Interviewer: The target is a DUF2288 domain-containing protein from Gammaproteobacteria, with this sequence: MSVLDDPNLDLESRLNGQTGRIGWHELERYYARGVVRQVAKGLDLIAVGKAIIDNDQTQVEAWINNEQLRVPEDDQALAWHERNAELWALVIAPWVLVQEA
The binder is an 88-residue minibinder, and the starting design reads: QSSRRREIRKALDRAQLLHSGAYNIYKKKKEEEGDDDEEDDKLEKKLEEYLNAFSNAVSSGASDEEVMNYYKKFLETHAKLMERLKKR

Backbone model:
């Protein structure tokens, strides 16, 4: 059992700055806290995470304005819930970035 | 809802991410580099206060003008802090 599969660890401990494939049922409590951000499929998830860490204001603003980095809509979250969708996830504390495969 | 509420929500999203990034850089310089500066401390505290004021104004239904004024002050404070942090 890898660290990524241990249900007793929070996501920050399990991912440790790496991407991982995580089921939506596990991500839902982070969505409820308002810390989930969805990254558009065409973007490099690691590059987005790095821009947030580096506080690249111009790039972060561009992605948000273009809807490439956004809070998932409730109907999207419901769809993921119904299928327990498996998403790429990256933790940039306190944020959890997610991306569809 | 209205396109105005969506734009304000996006502004709040931007502010939250920008504050998080600025705070991480500020904390790293203070804790890891021993770069303790009273003005940076004041700016970071004010940045957090403007973010909180912005968020509270949105949730309490304040006027769009009041909401966006807090956002403007947040951006000004963020720019001042980041300019100082990048110089060191």
């Amino acid at each position: 059992m890898s660290v990524l599969d241990d249900p007793n660890l929070d996501l920050e401990s399990r991912l440790n700055g790496q991407t991982g494939r995580i089921g939506w049922h596990e991500l839902e409590r982070y969505y409820a806290r308002g810390v989930v951000r969805q990254v558009a499929k065409g973007l490099d998830l690691i590059a987005v995470g790095k821009a947030i860490i580096d506080n690249d204001q111009t790039q972060v603003e561009a992605w948000i304005n273009n809807e490439q980095l956004r809070v998932p809509e409730d109907d999207q979250a419901l769809a993921w819930h119904e299928r327990n969708a498996e998403l790429w996830a990256l933790v940039i504390a306190p944020w959890v970035l997610v991306q569809e495969a | 809802q209205s396109s105005r509420r969506r734009e304000i929500r996006k502004a709040l999203d931007r502010a939250q991410l920008l504050h998080s990034g600025a705070y991480n850089i500020y904390k790293k310089k203070k804790e890891e580099e021993g770069d303790d500066d009273e003005e940076d401390d004041k700016l970071e505290k004010k940045l957090e206060e403007y973010l909180n004021a912005f968020s509270n104004a949105v949730s309490s239904g304040a006027s769009d003008e009041e909401v966006m004024n807090y956002y403007k002050k947040f951006l000004e404070t963020h720019a001042k802090l980041m300019e100082r942090l990048k110089k060191r």
Structures and outcomes alike are computed, not measured: what follows is likely according to a structural model, but unverified. Each mutant is compared with the baseline, meaning the best design so far. The first is Q16I + G21L, both on the binder's helix 1. How does it do?

Designer: It comes out far behind the baseline in the prediction, and the model no longer settles on a placement for the binder. In the baseline, Q16 hydrogen-bonds to the target's R37 and lies against W95, both on strands, while G21 only grazes I52 and N55. Isoleucine's side chain can't hydrogen-bond to R37, which may be part of the trouble. The two changes aren't separated, so G21L may matter as much.

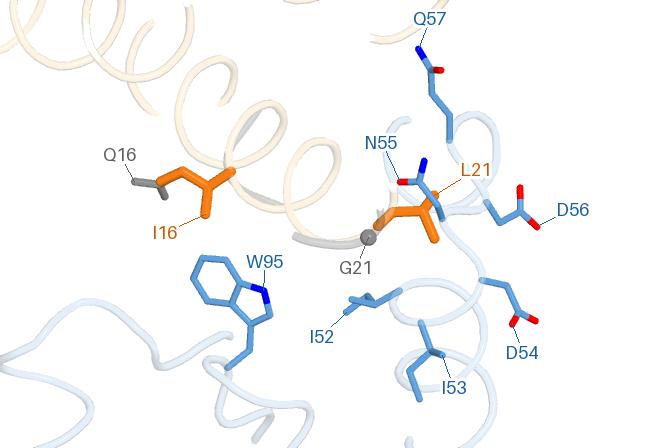
Close-up of Q16I and G21L laid onto the earlier design's pose, with old side chains gray, new ones orange and target residues including I52, N55 and W95 blue. In every panel, a dashed line is a polar contact in that particular model; a bond that most other predictions lack is treated as absent in the text.

Interviewer: Next is S20D + I25M, further along the same helix. What happens?

Designer: This mutant also falls far behind in the prediction, again without a dependable pose. S20 is a small residue that hydrogen-bonds to the target's W95 and rests against it. I25 sits at the edge, near D54 and N55. Aspartate brings extra size and a negative charge to the tryptophan, and that may suit the spot poorly. I25M could contribute too.

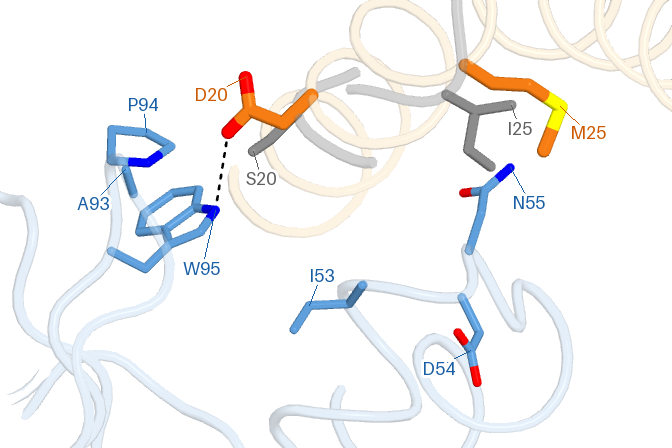
Close-up of S20D and I25M, with target residues including D54, N55 and W95.

Interviewer: Now R14K + L18H. Both positions are on helix 1, facing a helix of the target. Better or worse?

Designer: It comes out ahead in the prediction and becomes the baseline. K14 does what R14 did: it packs against the target's E61 and I64 and hydrogen-bonds to N65. H18 keeps L18's contact with Q57 and adds packing and a hydrogen bond to E61. Elsewhere, the binder's R6 gains a salt bridge with E67, while H78 on helix 3 loses its hydrogen bond to N55. The extra polar contacts may help, but the pair doesn't say which change deserves the credit.

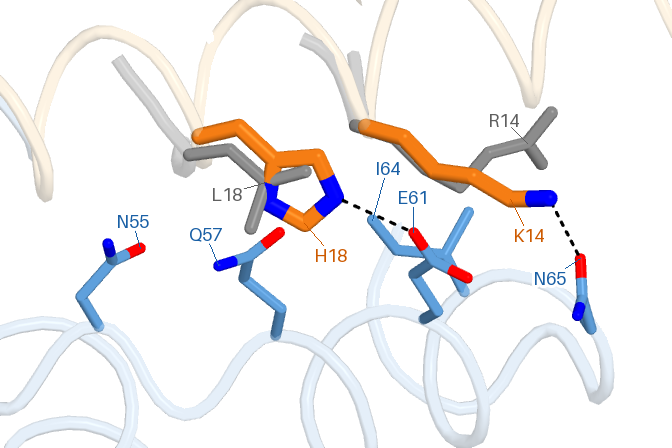
Close-up of R14K and L18H, with target residues including Q57, E61, I64 and N65.

Interviewer: From that baseline, take D13P + L17F. How does it fare?

Designer: Far behind, with no reliable placement. D13 touches the target's I64, and L17 sits among I52, V60 and W95, a greasy patch. Proline in the middle of a helix tends to disrupt it, which is a likely reason here. Whether phenylalanine would fit at 17 by itself remains open.

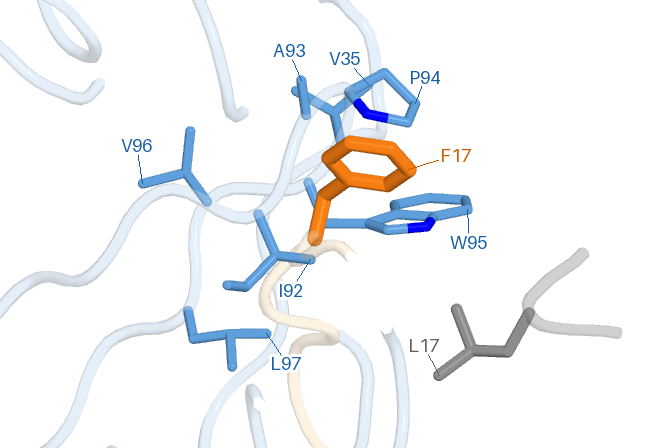
Close-up of L17F laid onto the earlier design's pose, with target residues including W95 and its strand neighbors.

Interviewer: The next mutant has a single change, H18L, which puts leucine back at that position. What does the model say?

Designer: It comes out far ahead in the prediction, so it is the new baseline. L18 gives up the packing and hydrogen bond to E61 and keeps only Q57. In return, the binder's L17 now reaches the target's L69, and H78 regains its hydrogen bond to N55. Leucine probably suits this spot better because it is greasy and has no polar group to satisfy. There is a second lesson: the baseline now differs from the starting design only by R14K, so that change is favorable by itself, although its listed contacts don't show why.

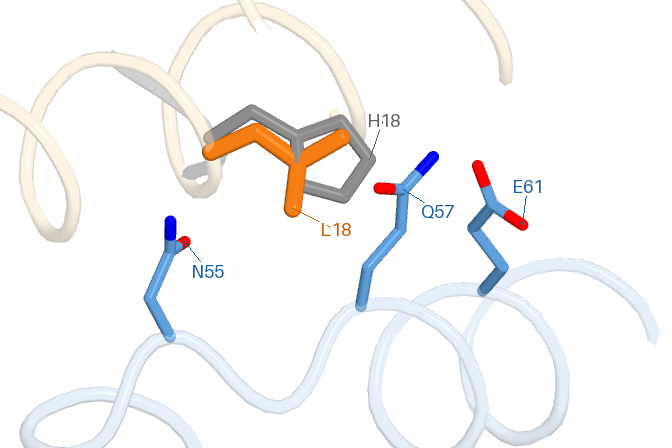
Close-up of H18L, with target residues N55, Q57 and E61.

Interviewer: Then R6A + I25N, near the two ends of the contact area on helix 1?

Designer: Far behind, and the pose is lost. R6 lies close to the target's acidic E67, and I25 is near I53, D54 and N55. Alanine removes a positive charge that suits E67, a plausible part of the loss. Asparagine also swaps a greasy side chain for a polar one, and the two effects can't be told apart.

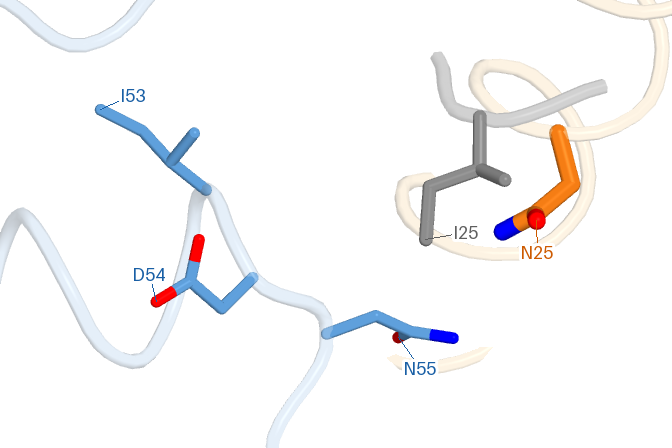
Close-up of I25N, with target residues I53, D54 and N55.

Interviewer: What if position 6 keeps its positive charge, as in R6K + A22Q?

Designer: That still lands far behind the baseline in the prediction. On paper it looks reasonable: K6 forms a salt bridge with the target's E67, and Q22 grazes N55 as A22 did. Elsewhere K14 trades its hydrogen bond to N65 for a salt bridge with E61, and H78 packs on Q57 instead of hydrogen-bonding to N55. Those shifts don't clearly account for so large a drop.

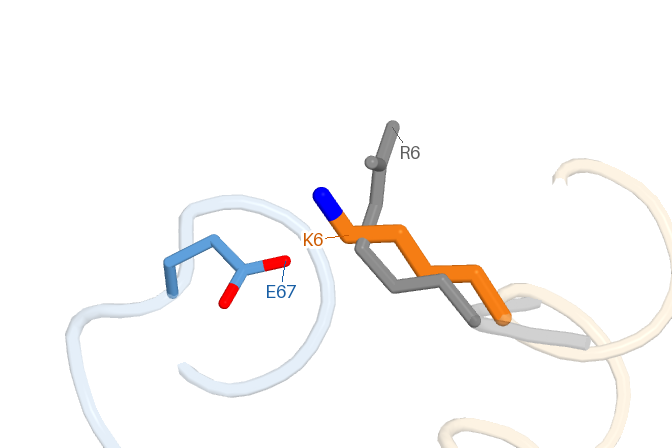
Close-up of R6K, with target residue E67.

Interviewer: K10F is a single change, replacing a lysine on helix 1 with an aromatic. What is its effect?

Designer: A large one, far behind. K10 packs on the target's I64, N65 and E67, hydrogen-bonds to the backbone of N65 and forms a salt bridge with E67. F10 keeps the packing but loses both polar contacts. Either the missing charge or the bulky ring could be at fault, and this mutant alone doesn't settle it.

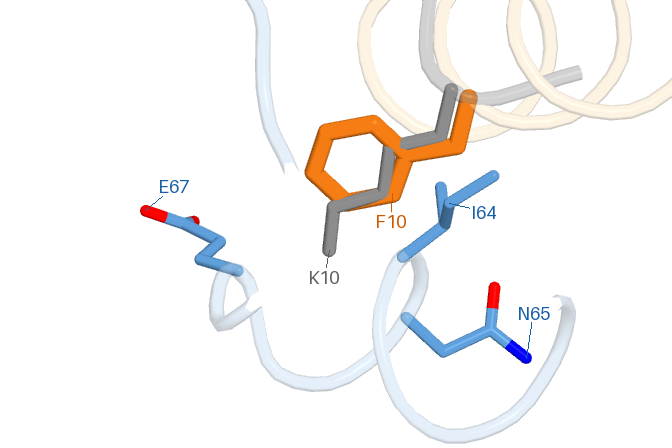
Close-up of K10F, with target residues I64, N65 and E67.

Interviewer: Another single change: L17E. Where does it land?

Designer: Far behind, with no trustworthy pose. L17 packs on the target's I52, V60, L69 and W95, which form a largely greasy surface. Glutamate would bring a negative charge there with no positive partner among those residues, a likely reason for the failure.

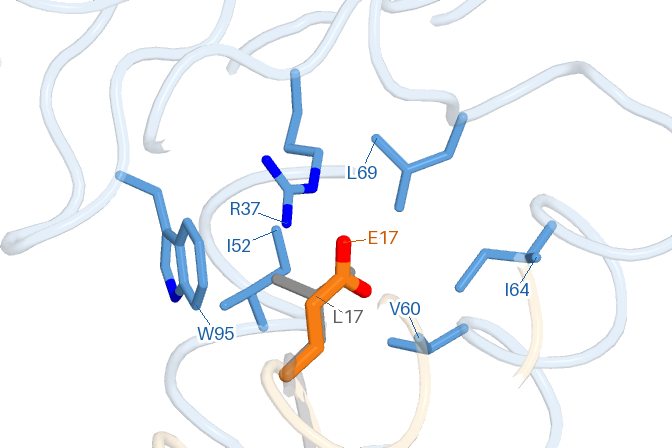
Close-up of L17E laid onto the earlier design's pose, with target residues including I52, V60, L69 and W95.

Interviewer: And D13M + S20Y?

Designer: It too drops far behind, and the binder's position becomes uncertain. D13 was touching the target's I64, and S20 was hydrogen-bonding to W95 and lying against it. Tyrosine is much larger than serine, so crowding near W95 is a fair guess. The effect of methionine at 13 stays hidden behind it.

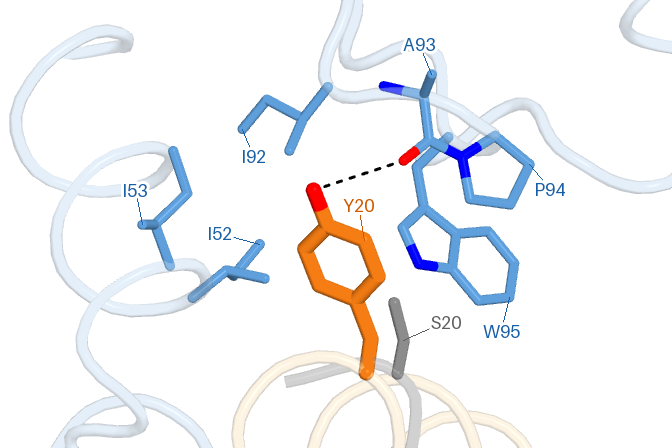
Close-up of S20Y, with target residues including I53, P94 and W95.

Interviewer: R6G + H78M touches helix 1 and helix 3 together. What is the result?

Designer: It comes out behind, though not as drastically as many others. G6 has no lasting contact with the target, and M78 merely brushes N55 and Q57 where H78 had hydrogen-bonded to N55. L18 gains V60, but K10 loses its packing on N65 and E67. The loss of two polar side chains facing polar target residues may explain the drop, without showing which matters more.

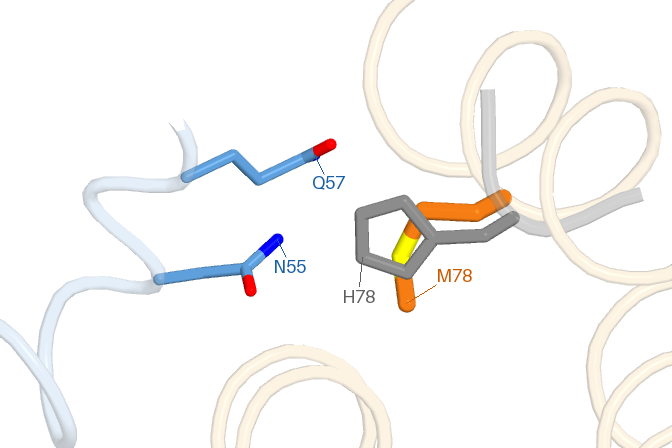
Close-up of H78M, with target residues N55 and Q57.

Interviewer: Now K10L + A22Q. Does leucine at position 10 do any better than phenylalanine did?

Designer: It comes out level with the baseline in the prediction, so nothing is carried forward. L10 packs only on the target's I64, without K10's polar contacts to N65 and E67. R6, however, now hydrogen-bonds to the backbone of N65, which may compensate. So losing K10's charge isn't necessarily ruinous, and the ring's bulk becomes a stronger suspect in K10F.

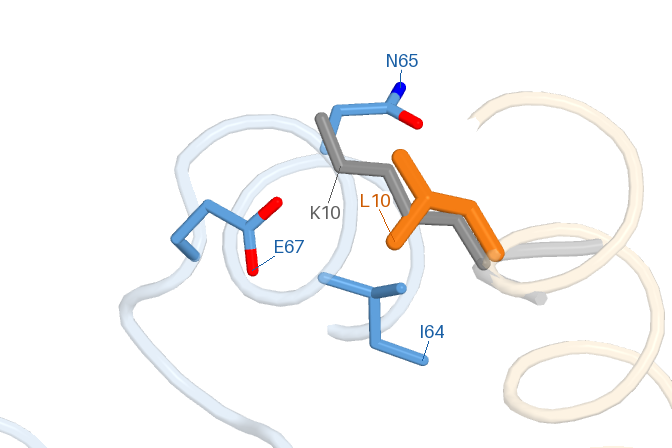
Close-up of K10L, with target residues I64, N65 and E67.

Interviewer: D13T + N24D makes two modest swaps on helix 1. Which way does it go?

Designer: Behind the baseline, by a plain margin. T13 still packs on the target's I64, and D24 still just grazes A93, as N24 did. The contacts offer no explanation, and the pair leaves the responsibility unassigned.

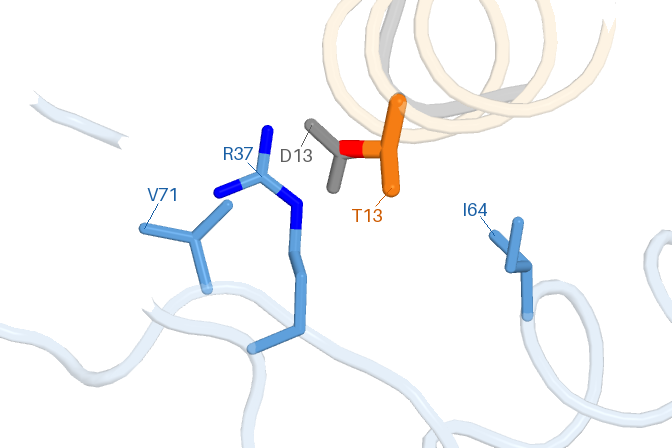
Close-up of D13T, with target residues R37, I64 and V71.

Interviewer: What about K10A + L18Y?

Designer: Far behind in the prediction. A10 is left with only a light touch on the target's I64. Y18 keeps Q57 and adds V60, and K14 gains a salt bridge with E61, but L17 loses L69. Alanine is probably too short to replace lysine's reach toward E67, though tyrosine may share the blame.

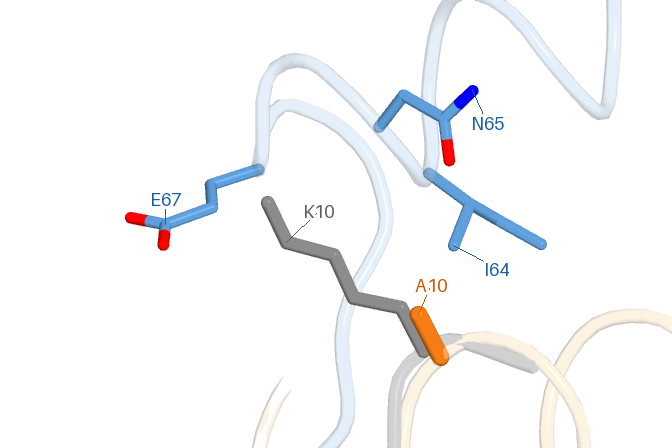
Close-up of K10A, with target residues I64, N65 and E67.

Interviewer: K10E + K14E reverses two charges at once. How does that turn out?

Designer: Far behind, with no settled pose. K10 pairs with the target's E67, and K14 lies against E61 and I64 while hydrogen-bonding to N65. Glutamates here would face the target's own glutamates, so repulsion between like charges is the likely reason.

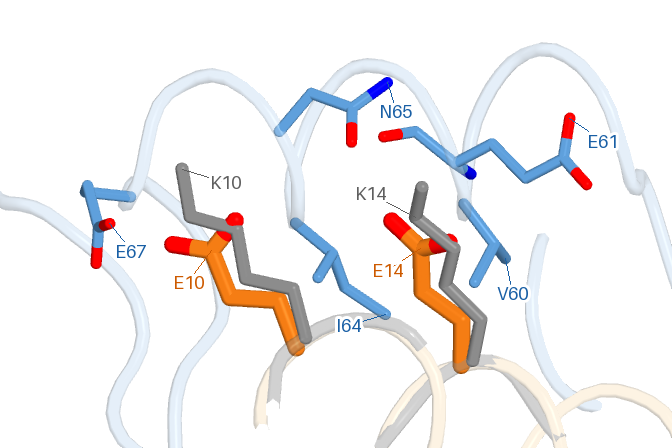
Close-up of K10E and K14E laid onto the earlier design's pose, with target residues including E61, N65 and E67.

Interviewer: A gentler version at 14, then: K14Q + N24M?

Designer: It comes out behind, but less severely. Q14 still packs on the target's E61 and I64 but loses the hydrogen bond to N65. M24 gains packing on I53, while D13 lets go of I64. Glutamine lacks lysine's positive charge, which may count against it beside E61. N24M could also be involved.

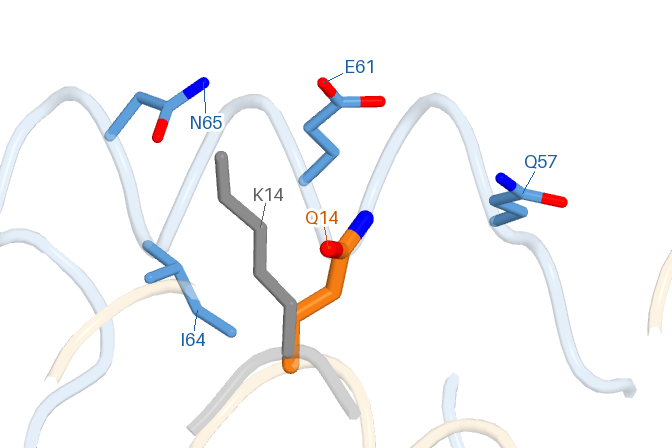
Close-up of K14Q, with target residues Q57, E61, I64 and N65.

Interviewer: D13P + M82Q brings proline back at 13 and changes helix 3. Any different this time?

Designer: No, it is again far behind, without a stable placement. D13 had packed on the target's I64 and M82 on N55. Proline's tendency to break helices fits this result as it fit the earlier one, although M82Q may add to it.

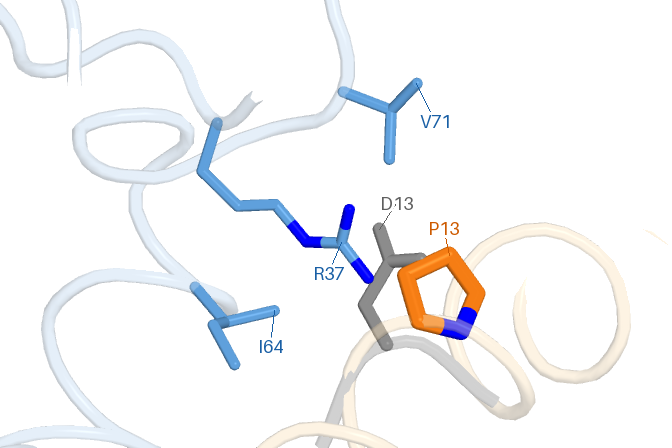
Close-up of D13P, with target residues R37, I64 and V71.

Interviewer: And D13L + L17M, two neighbors on the same face of helix 1?

Designer: This mutant comes out ahead in the prediction and takes over as the baseline. D13 touched only the target's I64, whereas L13 packs on R37, I64, L69 and R70. M17 keeps all of L17's contacts: I52, V60, L69 and W95. N24 gains a hydrogen bond to the backbone of I53, while S20 loses its packing on W95. The larger greasy side chain at 13 probably helps, but the pair doesn't prove it.

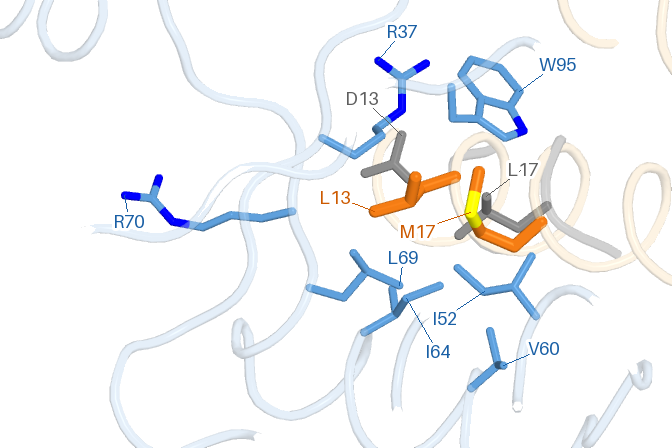
Close-up of D13L and L17M, with target residues including R37, I64, L69, R70 and W95.

Interviewer: So which design is best overall?

Designer: That last mutant. It carries D13L, R14K and L17M, and comes out far ahead of the starting design in the prediction. Its sequence is: QSSRRREIRKALLKAQMLHSGAYNIYKKKKEEEGDDDEEDDKLEKKLEEYLNAFSNAVSSGASDEEVMNYYKKFLETHAKLMERLKKR

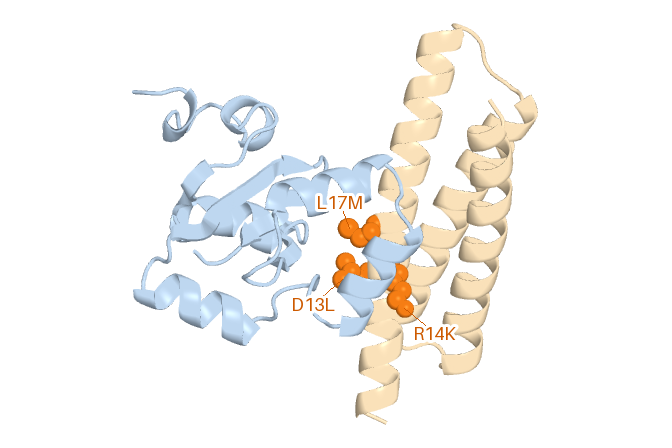
The whole final complex, with the target pale blue, the binder pale orange and the side chains that differ from the start shown as orange spheres.

Interviewer: What does this target want from a binder?

Designer: The predictions favor one helix with a greasy center and positively charged flanks. At 17, use leucine or methionine against the target's I52, V60, L69 and W95, and avoid a charge. At 18, leucine beats histidine in a direct comparison. At 13, leucine looks promising, while proline sits in two failed pairs.

Around the target's E61 and E67, positive side chains suit best. Lysine at 14 is favored over arginine, and K10 and R6 are worth keeping. Leucine at 10 is tolerated alongside A22Q, but phenylalanine is not tolerated alone, and the double glutamate mutant fails badly.

Near R37 and W95, keep Q16 for its hydrogen bond and S20 for its small, polar side chain. N24, H78 and M82 add contacts at I53 and N55. Changes at those five positions were only tried in pairs, and none came out ahead, so the case for each is suggestive rather than settled.